Nanobody swaps against precorrin-2 dehydrogenase

The site on this Eubacteriales precorrin-2 dehydrogenase posed a problem of mixed chemistry. Acidic and basic side chains crowded a mostly helical surface, with leucines and valines among them, so a binder had to cover nonpolar patches without leaving nearby charges unpaired. All structures and outcomes here were computed, and none was measured in an assay.

Target: MKKPHFPLFIDLSGKKTVVIGGGAIASRRVDTLLLFCENIEVIAPDVTEELQCLAAGGRIRWVADTYREEYLEGAFLVLAATGCPDCNEEVVRACRAKGILVNAVHRKELCDFYFPAVAVQGSLVAALTASGMNHKMARQAREEVAKVLERLDEGV

Starting nanobody: QVQLVESGGGLVQAGGSLRLSCAASRYVSLLVIWAWFRRAPGKEREFVAAIKAISGITYYADSVKGRFTISRDHAKNTVSLQMNSLRPEDTAVYYCAIDLNINGPLEEDEFDYWGQGTRVTVSA

Here is the predicted structure of the unmutated complex.
Amino acid sequence: MKKPHFPLFIDLSGKKTVVIGGGAIASRRVDTLLLFCENIEVIAPDVTEELQCLAAGGRIRWVADTYREEYLEGAFLVLAATGCPDCNEEVVRACRAKGILVNAVHRKELCDFYFPAVAVQGSLVAALTASGMNHKMARQAREEVAKVLERLDEGV
Amino acid sequence: QVQLVESGGGLVQAGGSLRLSCAASRYVSLLVIWAWFRRAPGKEREFVAAIKAISGITYYADSVKGRFTISRDHAKNTVSLQMNSLRPEDTAVYYCAIDLNINGPLEEDEFDYWGQGTRVTVSA
Repeated sequence: MKKPHFPLFIDLSGKKTVVIGGGAIASRRVDTLLLFCENIEVIAPDVTEELQCLAAGGRIRWVADTYREEYLEGAFLVLAATGCPDCNEEVVRACRAKGILVNAVHRKELCDFYFPAVAVQGSLVAALTASGMNHKMARQAREEVAKVLERLDEGV
Repeated sequence: QVQLVESGGGLVQAGGSLRLSCAASRYVSLLVIWAWFRRAPGKEREFVAAIKAISGITYYADSVKGRFTISRDHAKNTVSLQMNSLRPEDTAVYYCAIDLNINGPLEEDEFDYWGQGTRVTVSA
């Protein structure tokens, strides 16, 4: 039986995060990443309106192109979040050859890490995963944890 | 738990302006959506405007687009709704709400915290 993934809180300050893909999943990942990372680059020929607004406001950098391996240069962390499984697998292979941590949205077996559901209240940060098994449960648990963190922070 | 208190409602003539404010009783995470909903007499509560706290991205119902502006003051832990060019059909009780799921649909049953509402009446 494969051991569960070990949870870590990583300092992403000054580190480059590359998101391959510009759809709804990519947008949701970027929303969370904005709290933790300043250097976010999204690679996709087209992106959601939300991602367009973020790029226009300088919150992310959007490269309006299809994936090419050179777009991984300098990346610390990569999210393969296209609607094309074969493309996501190509991204994973390239990342592993370069020693880059990668998450592939369509295949949990290809992920070096799971993208967590995150709750933040003051200095308290909680991160939850159902190990890729039950997204509804992870979302519901995150909502309950957020309420708990609020109560604990307020109790001071 | 978080309590939301709306203010700024009142009586205004058509074509006029009002600014609504909503204050949270304590700090609210950036990973939330703040929204305004409204309920006109005899109607169901409907979405008006929303803002994602972390990104500042805004959403508007078609009926208010171009006339209403939602904004957030992170330091004051408040959200505001600037309502311009008011019409009699904007008459309603306006509610502030927070959704702890930043990626959820903008439907009233997705929102976790609600204010008591503030009444806006727009006279002809």

Numbering ran sequentially along each chain, not by an antibody scheme. Each variant carried swaps in the binder and was compared with the baseline, the best design up to that point.

1. The I54R/Y113Q form was predicted to grip the target far less tightly. Binder I54, in CDR2, had rested against target L34 and L35, while Y113, in CDR3, had hydrogen-bonded to target E150. The variant gave no reliable pose. A charge beside two leucines may have been costly, but neither swap was isolated. The starting design remained the baseline.

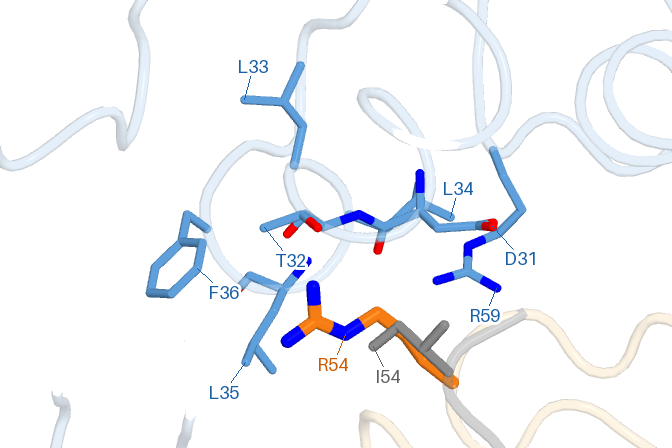
I54R laid onto the earlier pose, with the old side chain gray, the new one orange and target residues, including L34, L35 and R59, blue. Dashes in these pictures mark polar contacts in a single prediction; some don't hold up in repeat predictions, and the text doesn't count them.

2. For I57F, predicted affinity was higher than the baseline's. In CDR2, the isoleucine had touched target E50 and L54, whereas the phenylalanine lay across E49, E50 and C53. The broad ring plausibly covered this helix better. Target E50 also exchanged its hydrogen bond with binder Y59 for one with S55. I57F was carried forward.

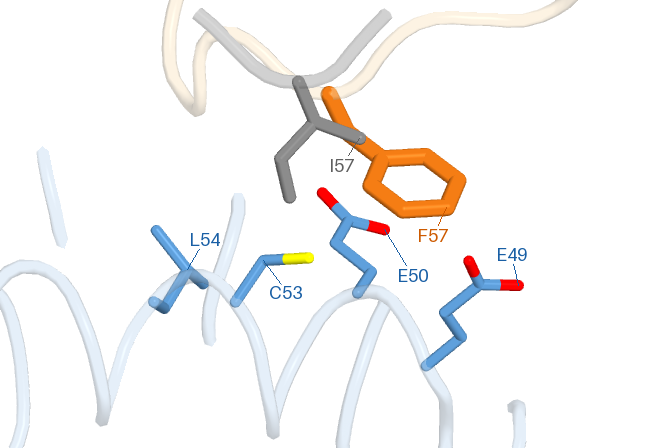
I57F beside target E49, E50, C53 and L54.

3. K52E/Y113T was expected to make the nanobody a far looser binder, and was dropped. Binder K52, in CDR2, had formed salt bridges with target D31 and E50, while Y113 only grazed the target in this baseline. No dependable pose emerged, though a glutamate between two carboxylates would presumably be repelled.

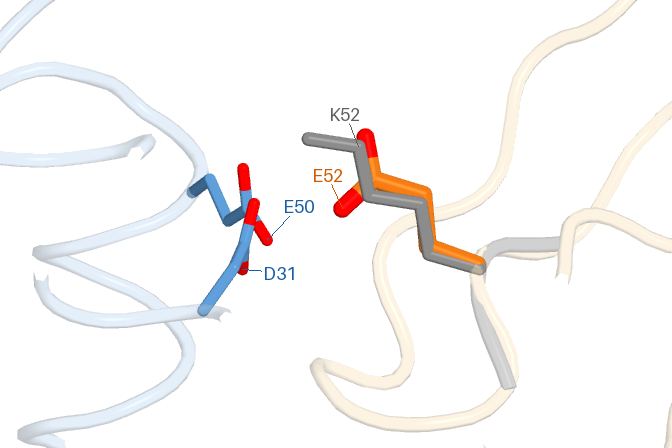
K52E laid onto the earlier pose, with target D31 and E50.

4. The F57R/N103R/Y113N variant lost much of its predicted affinity and was discarded. It removed the ring covering target E49, E50 and C53, and put arginine at a CDR3 position that had touched target R28. Lost packing and like-charge repulsion were both plausible, but the complex was too uncertain to show either.

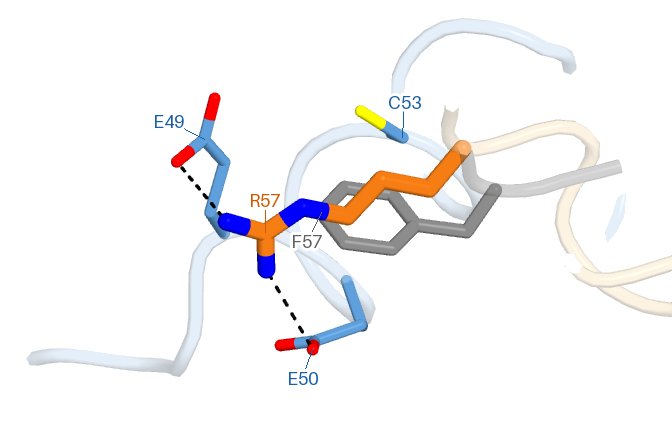
F57R with target E49, E50 and C53.

5. The modelled grip of S55T/N103H tightened. Binder H103 kept the asparagine's contact with target R28 and added a hydrogen bond to D31, suggesting that imidazole spanned the pair better. In CDR2, T55 stayed against target L54 but gave up the serine's bond to E50, which binder Y59 regained. Both swaps entered the baseline, their shares unresolved.

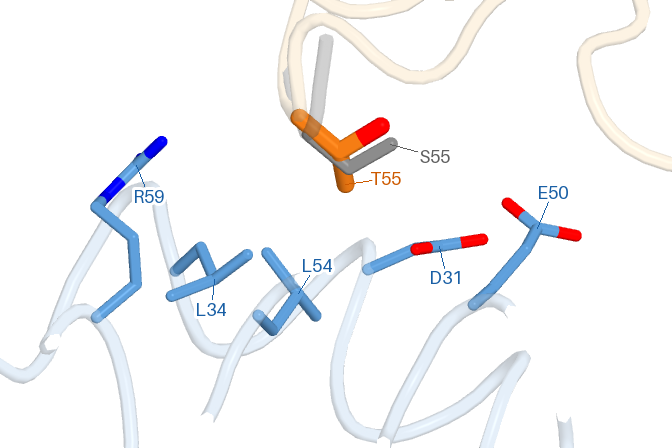
S55T among target residues including E50 and L54.

6. F57A was predicted to be a worse binder and was not kept. Alanine touched only target E50, where phenylalanine had also reached E49 and C53. This single swap supported the idea that the ring's coverage mattered.

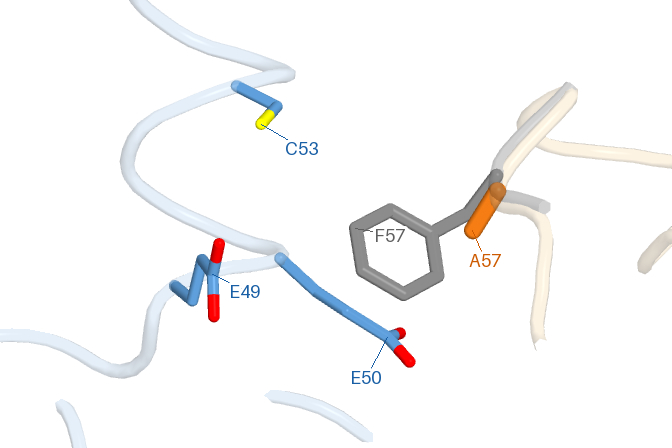
F57A against target E49, E50 and C53.

7. The Y27F form was computed to grip about as tightly as the baseline. This CDR1 residue bonded to target Q121 through its backbone both before and after, which probably made the hydroxyl dispensable. The baseline retained Y27.

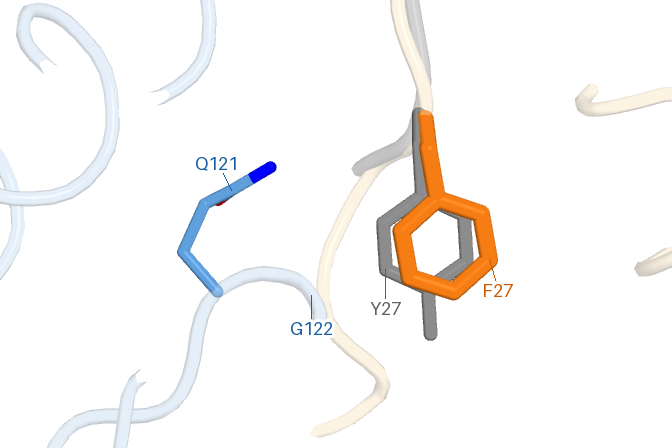
Y27F near target Q121 and G122.

8. For Y59K/H103D/Y113H, predicted affinity was lower. Binder K59 lost the tyrosine's hydrogen bond to target E50 and found no lasting partner, despite its complementary charge. D103 still touched target R28 but brought a negative charge close to D31. H113 preserved the contacts with target E150, so the other two swaps seemed likelier causes. None was kept.

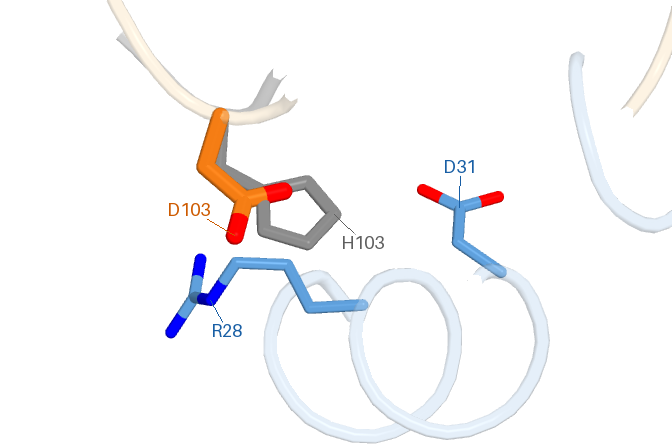
H103D with target R28 and D31.

9. R26H/I54Y was expected to make the nanobody a looser binder, and was set aside. In CDR1, H26 still touched target E154 but lacked the arginine's salt bridge. Binder Y54 stayed on target L34 and L35, trading a backbone hydrogen bond to R59 for a bond to the L34 backbone. Either loss could have mattered.

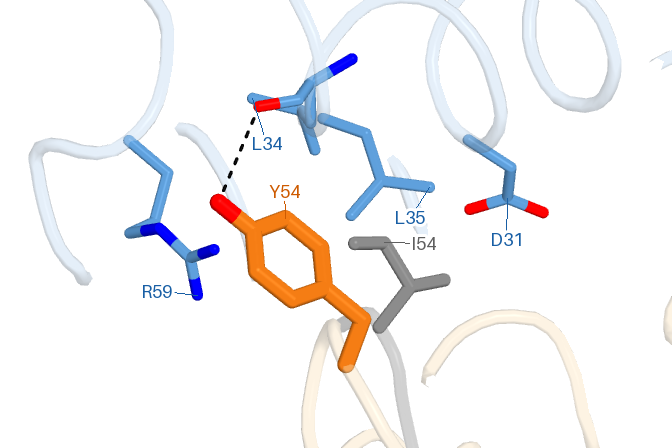
I54Y beside target D31, L34, L35 and R59.

10. The K52M/L100D variant lost predicted affinity by a wide margin, had no trustworthy pose and was dropped. Methionine could not replace the lysine's salt bridges to target D31 and E50. Binder L100, in CDR3, had leaned on target K147, and aspartate there would put a charge near target E143 as well.

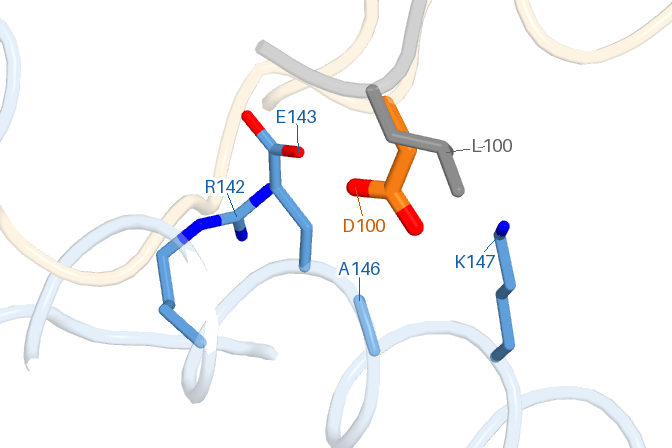
L100D laid onto the earlier pose, with target R142, E143, A146 and K147.

11. The modelled grip of F57I/H103N/D112H loosened. Binder I57 reached target L54 but left E49, and N103 lacked the hydrogen bond to target D31. In CDR3, H112 bonded to target E143 in place of the aspartate's salt bridge with K147. The two reversions could have explained the decline, leaving the effect of H112 unknown. The baseline stood.

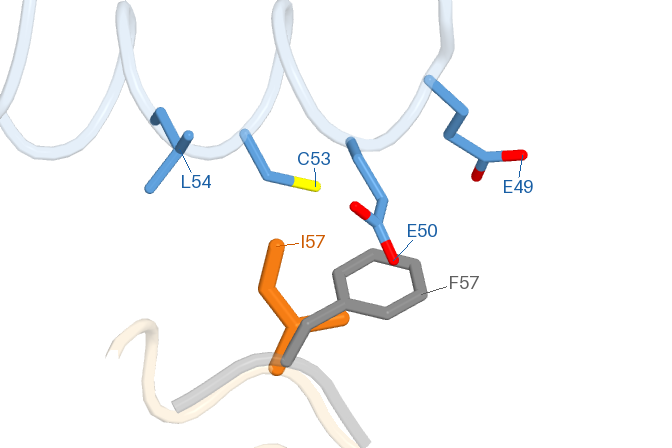
F57I with target E49, E50, C53 and L54.

12. N101Y/Y113T was predicted to be a worse binder and was not adopted. In CDR3, Y101 lay against target R139 and E143 without the asparagine's hydrogen bond to E143, and T113 lost hold of target E150. A new salt bridge from binder R26 to target D153 apparently did not compensate.

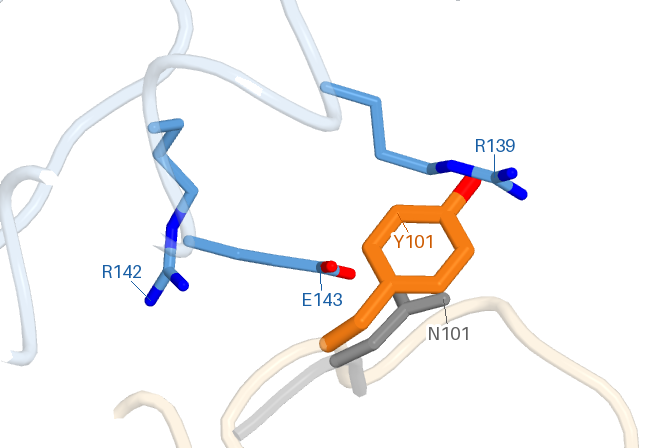
N101Y near target R139, R142 and E143.

13. The K52V/N101Q/Y113N form was computed to grip far less tightly and was rejected. The replaced side chains had bonded to target acids: K52 to D31 and E50, N101 to E143, and Y113 to E150. With no credible pose, the cause stayed open, although every variant lacking K52 had fared similarly.

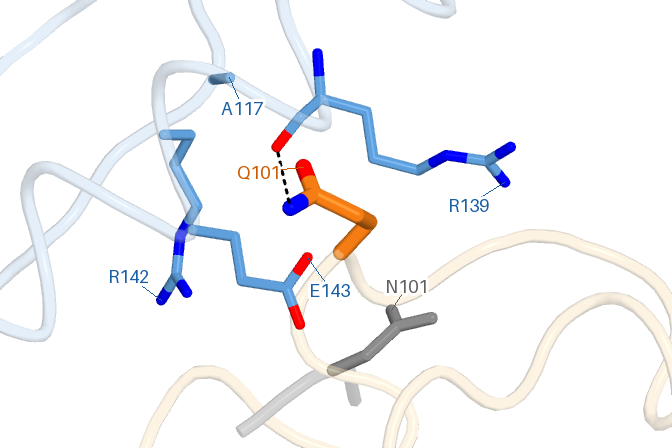
N101Q with target A117, R139, R142 and E143.

14. For Y113A, predicted affinity was lower. The tyrosine had both lain against target E150 and hydrogen-bonded to it, while alanine made no stable contact. A long polar side chain appeared useful here, and its loss may have contributed to earlier declines. Y113 stayed.

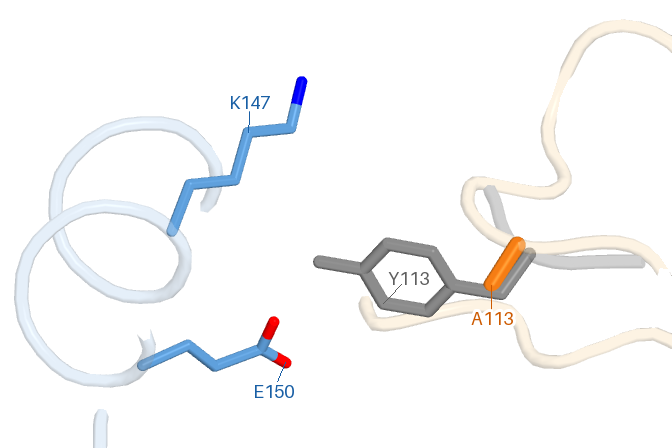
Y113A beside target K147 and E150.

15. L100K was expected to make the nanobody neither tighter nor looser. Lysine kept the backbone bond to target R142, shifted its packing from K147 to A146 and formed a salt bridge with E150. Meanwhile, binder D112 lost its bridge to target K147, so gain and loss may have cancelled. L100 was retained.

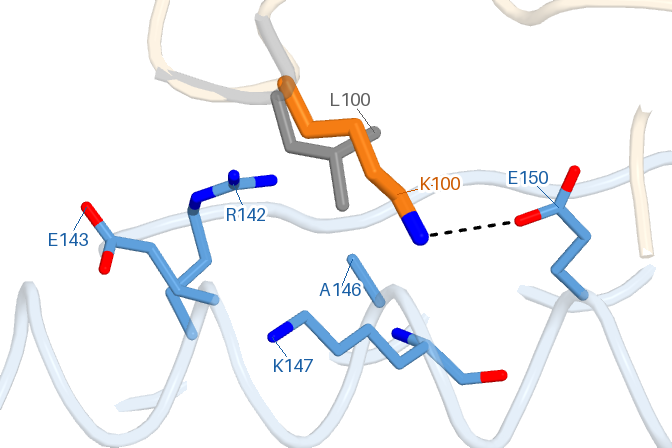
L100K among target R142, A146, K147 and E150.

16. The I54V/D99L/D112N variant gained predicted affinity. The smaller V54 touched target D31 and L35 instead of L34 and L35, keeping its backbone bond to R59. Binder N112 exchanged the salt bridge with target K147 for a hydrogen bond to E143. Position 99 in CDR3 had no persistent target contact as either residue. Removing two negative charges near an acid-rich helix may have helped, but the contacts singled out no swap. All three were carried forward.

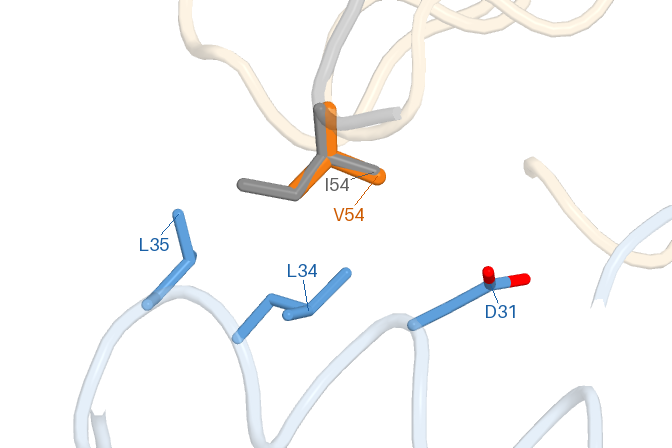
I54V against target D31, L34 and L35.

17. The modelled grip of H103N loosened, and histidine was kept. Asparagine still touched target R28 but lost both the packing and the hydrogen bond with D31. This isolated a benefit of H103 in this baseline, while the contribution of T55 remained untested alone.

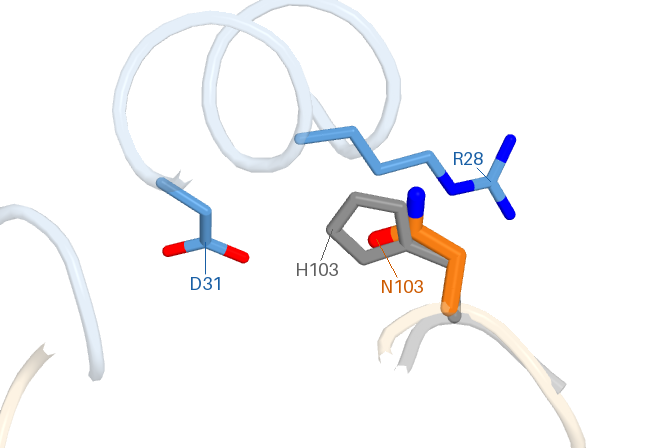
H103N with target R28 and D31.

The best design was variant 16, which carried I54V/S55T/I57F/D99L/N103H/D112N relative to the start. It was predicted to bind far better than the starting nanobody, with a confidently modelled interface.

Final nanobody: QVQLVESGGGLVQAGGSLRLSCAASRYVSLLVIWAWFRRAPGKEREFVAAIKAVTGFTYYADSVKGRFTISRDHAKNTVSLQMNSLRPEDTAVYYCAILLNIHGPLEEDEFNYWGQGTRVTVSA

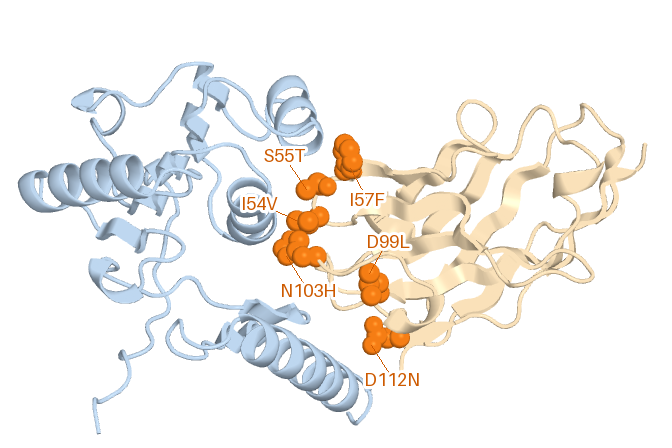
The whole final complex, with the target pale blue, the binder pale orange and side chains that differ from the start as orange spheres.

The predictions favored a binder that offered hydrogen-bond donors and well-placed positive charges to the target's acids. Single swaps gave the clearest evidence, supporting phenylalanine at binder position 57 over target E49, E50 and C53, histidine at 103 against target R28 and D31, and tyrosine at 113 on target E150. Combined swaps suggested keeping binder K52 between target D31 and E50, along with binder R26 and Y59, which met target E154 and E50. They also pointed to a compact nonpolar residue at 54 beside target L35, and possibly to neutral residues at 99 and 112. Binder L30 and L31 covered nonpolar target residues but were never varied.

Binder positions 27 and 100, which bonded through their backbones, tolerated phenylalanine and lysine respectively without a gain. The predictions disfavored small side chains at 57 and 113, as well as variants with a bulky residue at 54 or an acid facing target D31. A new salt bridge brought no predicted improvement where other contacts were lost alongside it.